# Substitutions in a minibinder against a TFIIB-type zinc ribbon-containing protein

The surface covered by the binder was a largely helical patch rich in phenylalanine, with charged side chains alongside. It belonged to the target, a bacterial TFIIB-type zinc ribbon-containing protein. The 93-residue minibinder lay against this patch with its first and third helices.

Target sequence: MDSMEPPEKKCVFCGAALDGVAADESGEHRCRRCGTTGRFEGENLVAMFIPRYAARLMELEALEREISGEIDLEGMKGQYRDMGFIRKKHLERQRVLSEYAFLSHFRPFTEKW

Starting binder sequence: SPPEEEINSLLAQIIQQFDKLQRLLIKRKKARGDKKKSRKYLRKINKVIRKIRKLIRQLAKAYRENPEIFGADSGQSQAEIATETLNLVVARL

Computed backbone of the complex, before any changes:
Amino acid sequence: MDSMEPPEKKCVFCGAALDGVAADESGEHRCRRCGTTGRFEGENLVAMFIPRYAARLMELEALEREISGEIDLEGMKGQYRDMGFIRKKHLERQRVLSEYAFLSHFRPFTEKW
Amino acid sequence: SPPEEEINSLLAQIIQQFDKLQRLLIKRKKARGDKKKSRKYLRKINKVIRKIRKLIRQLAKAYRENPEIFGADSGQSQAEIATETLNLVVARL
């Protein structure tokens, strides 16, 4: 059955309906579900900013601070500190820092340019 | 370990290609008044894009084959975000 309703505008990233989403001053629209920002090409919001990238960077920053805190707290135990735990946490911290550094190279592409 | 070295090499190559991509995009933008140069840079851009997609597929494969060494979520995030960033570049061309 063909619908008499107009086609729904949809986010190309998450598929959410964009009913009533208005362009901002720059002519850009933001998906309310995933935060993807872009311009419409036909009925689809074309992604110009990927909020998952920004969210992942923030998660990695928070993880690094959490791991550093765990290392510091264990170190405060002095002679009772578990050095195996500390070495494991340093390895985890290095993995977080490596992902952060890798993803940071994409920043020029994920911002307005 | 050989899998870790492969992954690190793939990550470095992806970064190098994205840096090259950024430079080519800037050069093409500056050459908009020159039709011949603009087409030349677009061809170079497309070549770099194809190289990056191949490297991302290799990265994703390397992580799938070695989940205990690197963690599946971290590797999937790297490959997915790199792909999404590249798709954004393509949409802007």

All structures and outcomes described here came from computational models, and none was checked by experiment. Each candidate was made from, and compared with, the best design so far, called the template.

## 1. Tyrosine at position 85

Tyrosine in place of Thr85, in the binder's third helix, left predicted affinity about the same. Both side chains lay against target Phe106 and Phe109, although the binder shifted and its Ser74 lost a hydrogen bond to target Glu99. The larger ring found no new partner, and threonine stayed.

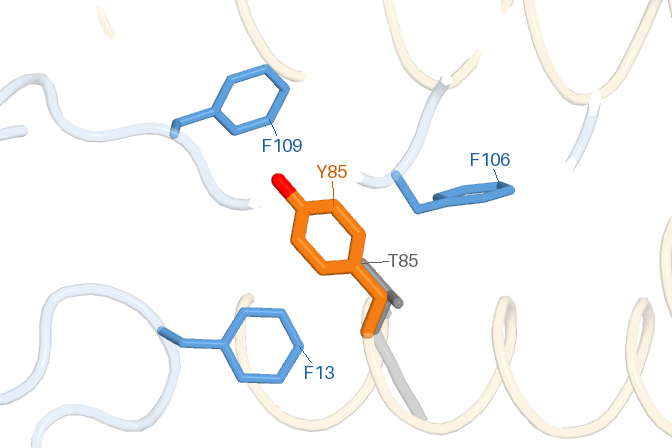
Tyrosine (orange) in place of Thr85 (gray) near target Phe13, Phe106 and Phe109 (blue), with the old binder laid onto the new pose. Throughout, dashed lines are the polar contacts of just the one model drawn; the text follows the consensus of the predictions, so the two can differ.

## 2. Serine at position 85

Serine in place of Thr85 was disfavored by the calculation. The binder could not be placed reliably, so its contacts were unknown. Serine lacks threonine's methyl group, which may have been needed against target Phe106 and Phe109.

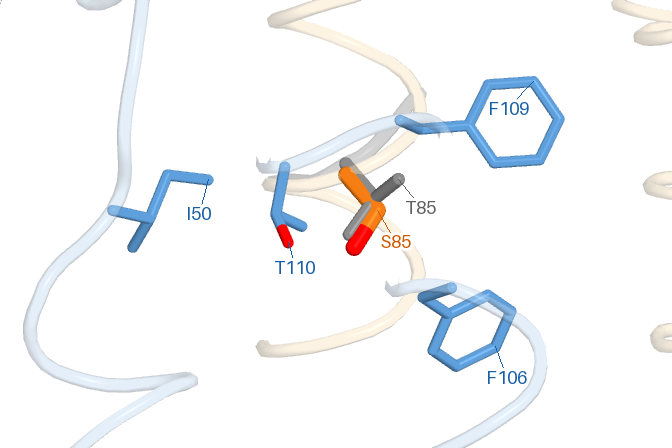
Serine in place of Thr85, overlaid on the earlier pose near target Phe106 and Phe109.

## 3. Isoleucine at positions 11 and 74

With isoleucine in place of both Leu11 in the first helix and Ser74 in the third, predicted affinity decreased. Leu11 had touched target Phe102, and Ser74 had formed a hydrogen bond with target Glu99, which an isoleucine side chain cannot do. No dependable complex emerged, and the two effects could not be separated.

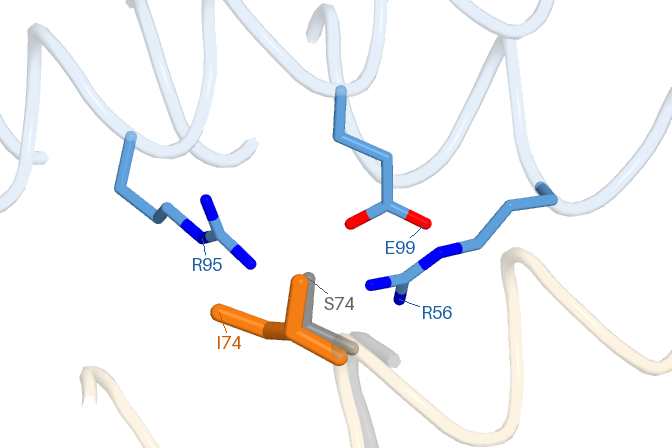
Isoleucine in place of Ser74, with target Arg56, Arg95 and Glu99.

## 4. Asparagine at 74, glutamate at 88

Asparagine in place of Ser74 and glutamate in place of Leu88, both in the third helix, were together disfavored. The binder's placement became uncertain. Leu88 had rested on target Met48, a nonpolar partner poorly suited to a charge, but disturbing the bond to target Glu99 could also have contributed.

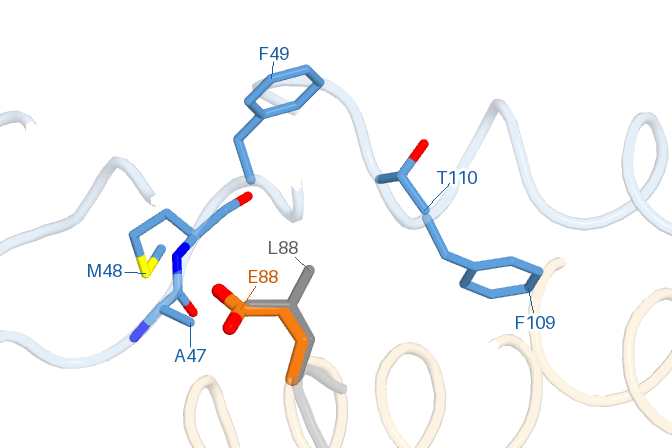
Glutamate in place of Leu88, overlaid on the earlier pose near target Ala47, Met48 and Phe49.

## 5. Leucine at position 18

Leucine in place of Phe18, in the first helix, increased predicted affinity. It kept the contacts with target Phe106 and Phe109 and added His105, while binder Ile81 gained target Arg52. The smaller hydrophobic side chain probably fitted among the target's rings more easily than another ring did. This candidate became the template.

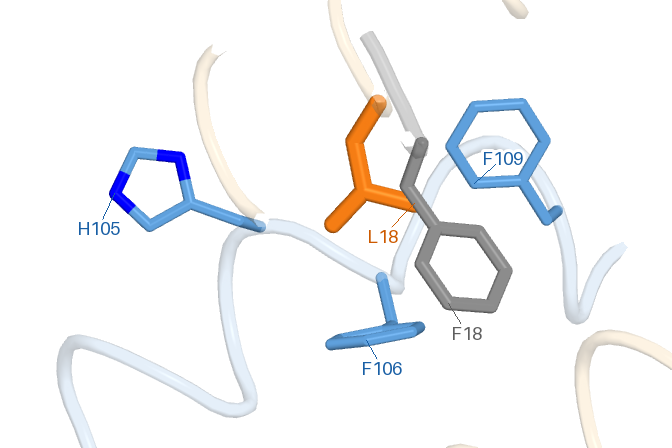
Leucine in place of Phe18, with target His105, Phe106 and Phe109.

## 6. Aspartate at position 77

Aspartate in place of Ser77, in the third helix, made little difference to predicted affinity. Serine had touched target Arg56, whereas aspartate formed salt bridges with both Arg52 and Arg56. Binder Ala82 gained target Phe102, but Ser74 lost its hydrogen bond. The cost of stripping water from the charges may have offset their pairing, and the template was retained.

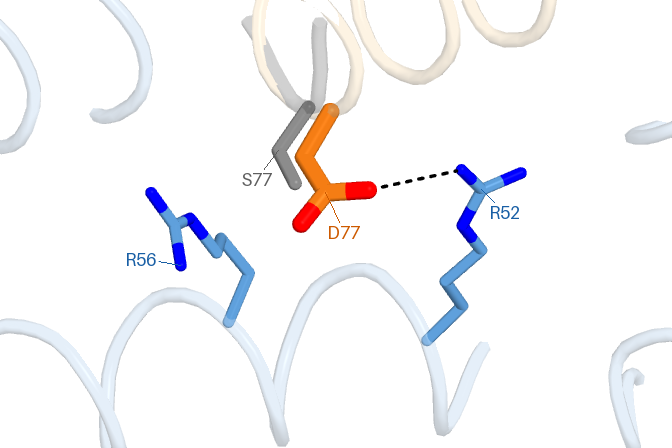
Aspartate in place of Ser77 near target Arg52 and Arg56, with the old binder superimposed.

## 7. Glutamate at 22, histidine at 82

Glutamate in place of Gln22 in the first helix, with histidine in place of Ala82 in the third, was strongly disfavored by the calculation. Gln22 had contacted target Pro108 and Phe109, and Ala82 had met target Phe106. Crowding by histidine or a charge beside nonpolar residues could have been responsible, but there was no reliable structure to consult.

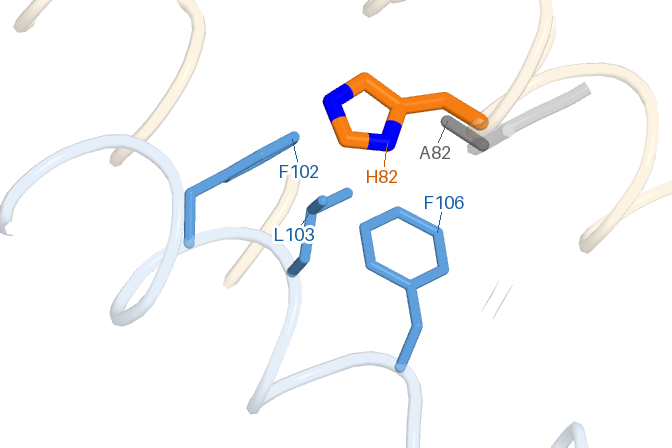
Histidine in place of Ala82, overlaid on the earlier pose near target Phe102, Leu103 and Phe106.

## 8. Methionine at 18, isoleucine at 89

With methionine in place of Leu18 and isoleucine in place of Val89 in the third helix, predicted affinity decreased sharply. Both original residues had touched target Phe109, and the candidate found no convincing orientation. Since both substitutions preserved hydrophobicity, shape probably mattered at one or both sites.

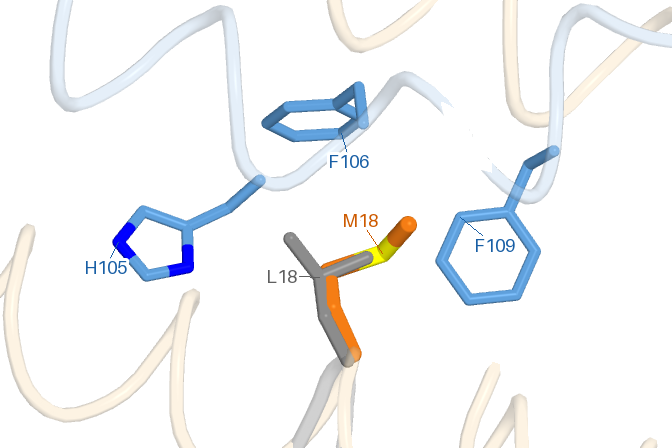
Methionine in place of Leu18, overlaid on the earlier pose near target His105, Phe106 and Phe109.

## 9. Tryptophan at 11, phenylalanine at 14

Tryptophan in place of Leu11 and phenylalanine in place of Ile14 produced a large decrease in predicted affinity. These first-helix positions had both lain against target Phe102. The added rings may have overfilled that space, although the modelled complex was too uncertain to show it.

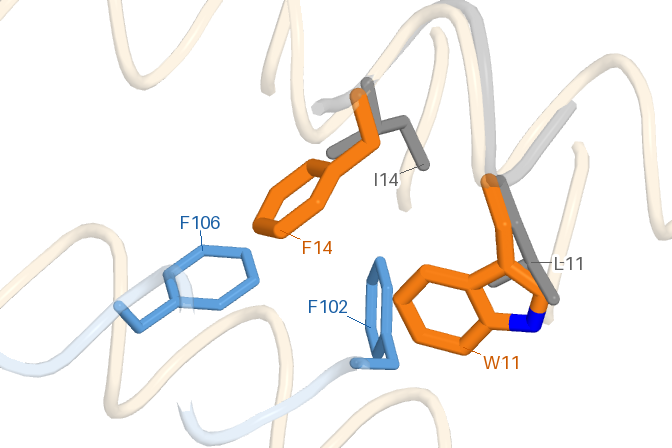
Tryptophan and phenylalanine in place of Leu11 and Ile14, overlaid on the earlier pose near target Phe102 and Phe106.

## 10. Valine at position 22

Valine in place of Gln22 was heavily disfavored. The shorter side chain kept target Phe109 but lost Pro108, and binder Ser74 lost its hydrogen bond. That bond had disappeared harmlessly before, so the contacts hardly explained so large a penalty. Valine's low helix propensity may have played a part.

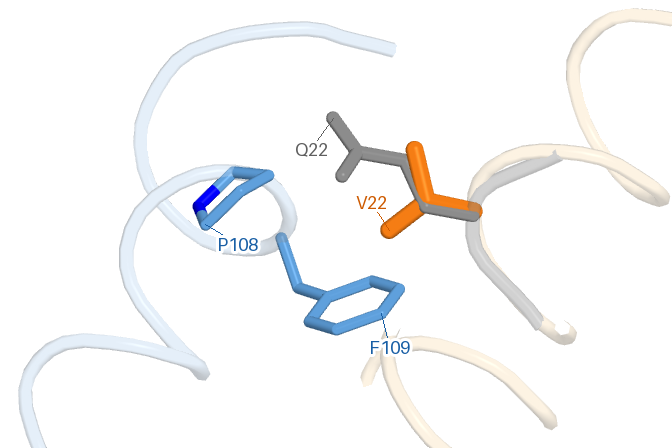
Valine in place of Gln22 near target Pro108 and Phe109, with the old binder superimposed.

## 11. Tyrosine at 8, glutamine at 11

Tyrosine in place of Asn8 and glutamine in place of Leu11, both in the first helix, were favored by the calculation. Asn8 had lacked a consistent partner, whereas tyrosine reached target Gln94, Arg95 and Ser98. Gln11 kept the contact with target Phe102 and added a hydrogen bond to Ser98. Binder Glu4 also gained a salt bridge with target Arg95, and binder Leu25 met target Trp113.

The gain plausibly came from a longer interface, though neither substitution could be credited alone. Both entered the template.

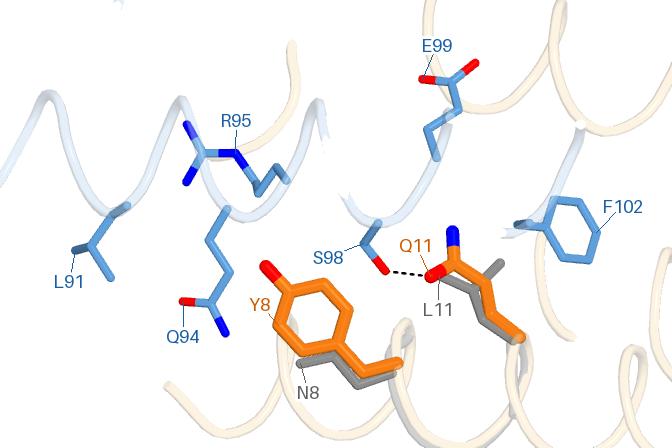
Tyrosine and glutamine in place of Asn8 and Leu11 near target Gln94, Arg95, Ser98 and Phe102, with the old binder superimposed.

## 12. Methionine at 18, aspartate at 80

Methionine in place of Leu18, with aspartate in place of Glu80 in the third helix, decreased predicted affinity. Aspartate preserved the salt bridge to target Arg52, but methionine lost target His105. Binder Lys29 and Arg92 each lost a hydrogen bond to the target backbone, and Ala82 parted from target Phe102. Methionine had now appeared in two disfavored pairs, which suggested a poorer fit without isolating it.

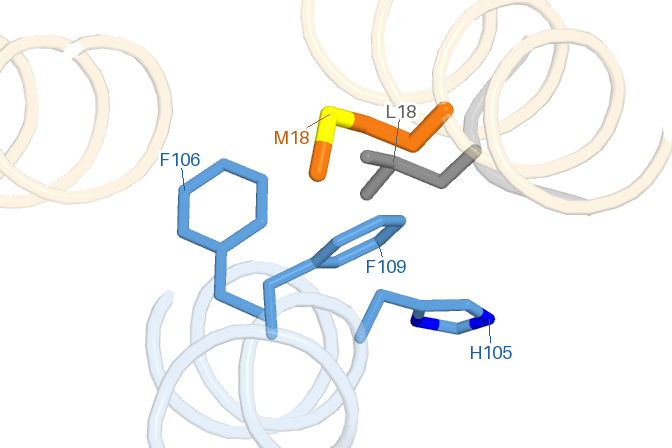
Methionine in place of Leu18, with target His105, Phe106 and Phe109.

## 13. Asparagine at position 85

Asparagine in place of Thr85 was neither favored nor disfavored, and was not kept. It retained target Phe106 and added Tyr53, while binder Leu88 exchanged target Val12 for Val46 and Ala47. Position 85 thus seemed to accept varied side chains larger than serine.

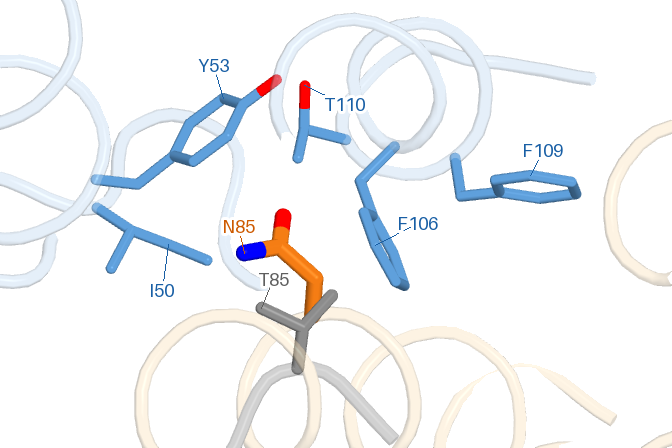
Asparagine in place of Thr85, with target Tyr53, Phe106 and Phe109.

## 14. Glycine at position 84

With glycine in place of Glu84, in the third helix, predicted affinity increased. Glutamate had lain against target Phe13 and formed a salt bridge with Arg52, while glycine only grazed Val12 and Phe13. However, binder Leu88, Ala91 and Ser77 gained target Phe13, Val12 and Arg56, respectively, even as binder Gln22, Lys29 and Ala82 lost contacts.

Removing the side chain may have let the helix settle against the target's hydrophobic loop. Glycine was carried into the template.

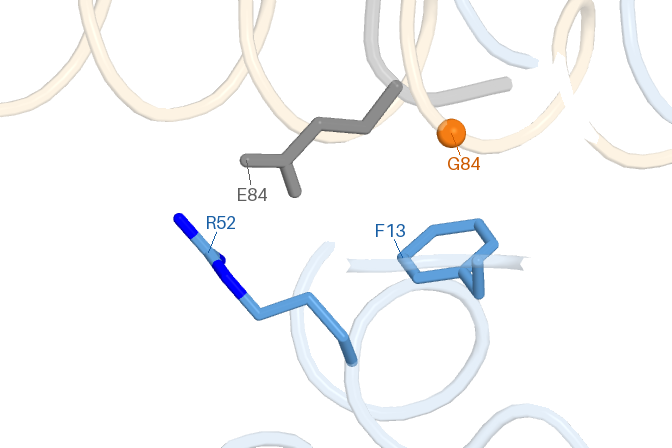
Glycine in place of Glu84, with target Phe13 and Arg52.

## 15. Leucine at position 78

Leucine in place of Gln78, in the third helix, left predicted affinity essentially unchanged. It kept target Glu99 and Phe102 and added Leu103, which binder Ile81 then lost. Other gains and losses, including the loss of Ser74's hydrogen bond, apparently balanced out. Glutamine stayed.

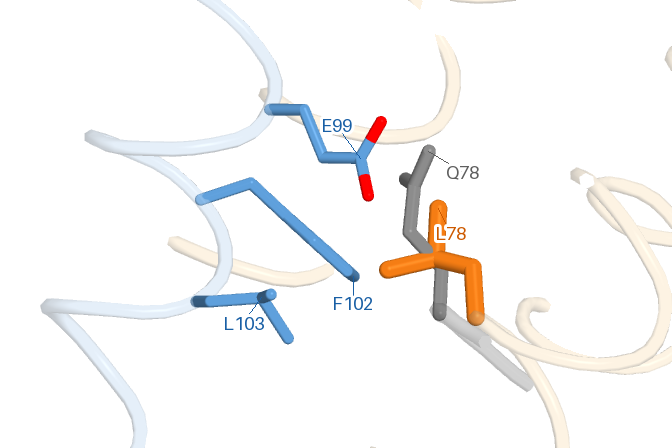
Leucine in place of Gln78, with target Glu99, Phe102 and Leu103.

## 16. Phenylalanine at position 8

Phenylalanine in place of Tyr8 was roughly neutral in the calculation. The ring still touched target Ser98 but lost Gln94, and binder Glu4 no longer packed against target Arg95. The hydroxyl therefore seemed dispensable, although the template kept tyrosine.

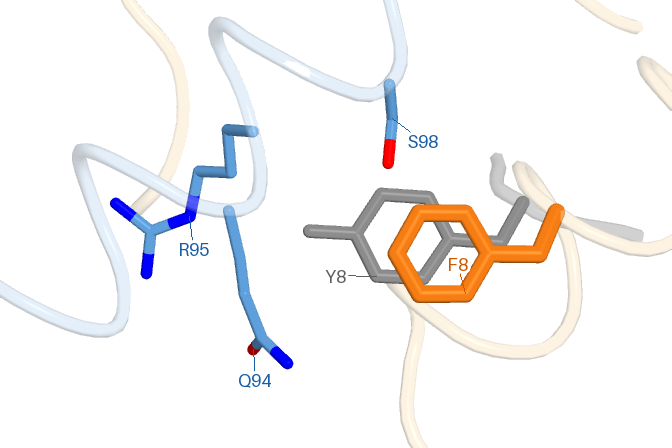
Phenylalanine in place of Tyr8, with target Gln94, Arg95 and Ser98.

## The resulting design and the target's preferences

Candidate 14 was the best design, with predicted affinity far above that of the start and a confidently modelled interface. It carried Tyr8, Gln11, Leu18 and Gly84.

Final binder sequence: SPPEEEIYSLQAQIIQQLDKLQRLLIKRKKARGDKKKSRKYLRKINKVIRKIRKLIRQLAKAYRENPEIFGADSGQSQAEIATGTLNLVVARL

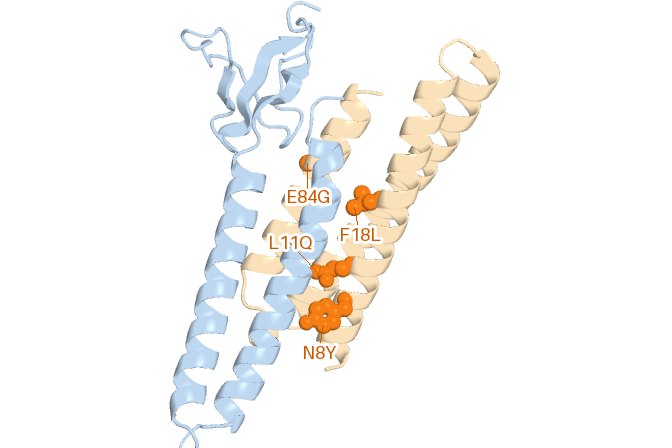
The final complex, with the target pale blue, the binder pale orange and side chains that differ from the start as orange spheres.

The predictions favored modestly sized side chains over target Phe102, His105, Phe106 and Phe109, supplied by binder Ile14, Ile15, Leu18, Ala82, Thr85 and Val89. Leucine was preferred to phenylalanine at 18, and glutamine to valine at 22. An aromatic residue at 8 together with glutamine at 11 extended coverage to target Ser98. On the third helix, Glu80 and Ile81 provided charge pairing and packing around target Arg52, and glycine was favored at 84, with hydrophobic Leu88 covering target Val12 and Phe13.

The predictions argued against serine at 85 and valine at 22. They also disfavored the tested pairs that brought rings to 11 and 14 or to 82, methionine to 18, charge to 88, or isoleucine to 11 and 74. Extra salt bridges from position 77 brought no computed advantage, so close fit appeared to matter more on this surface than added charge.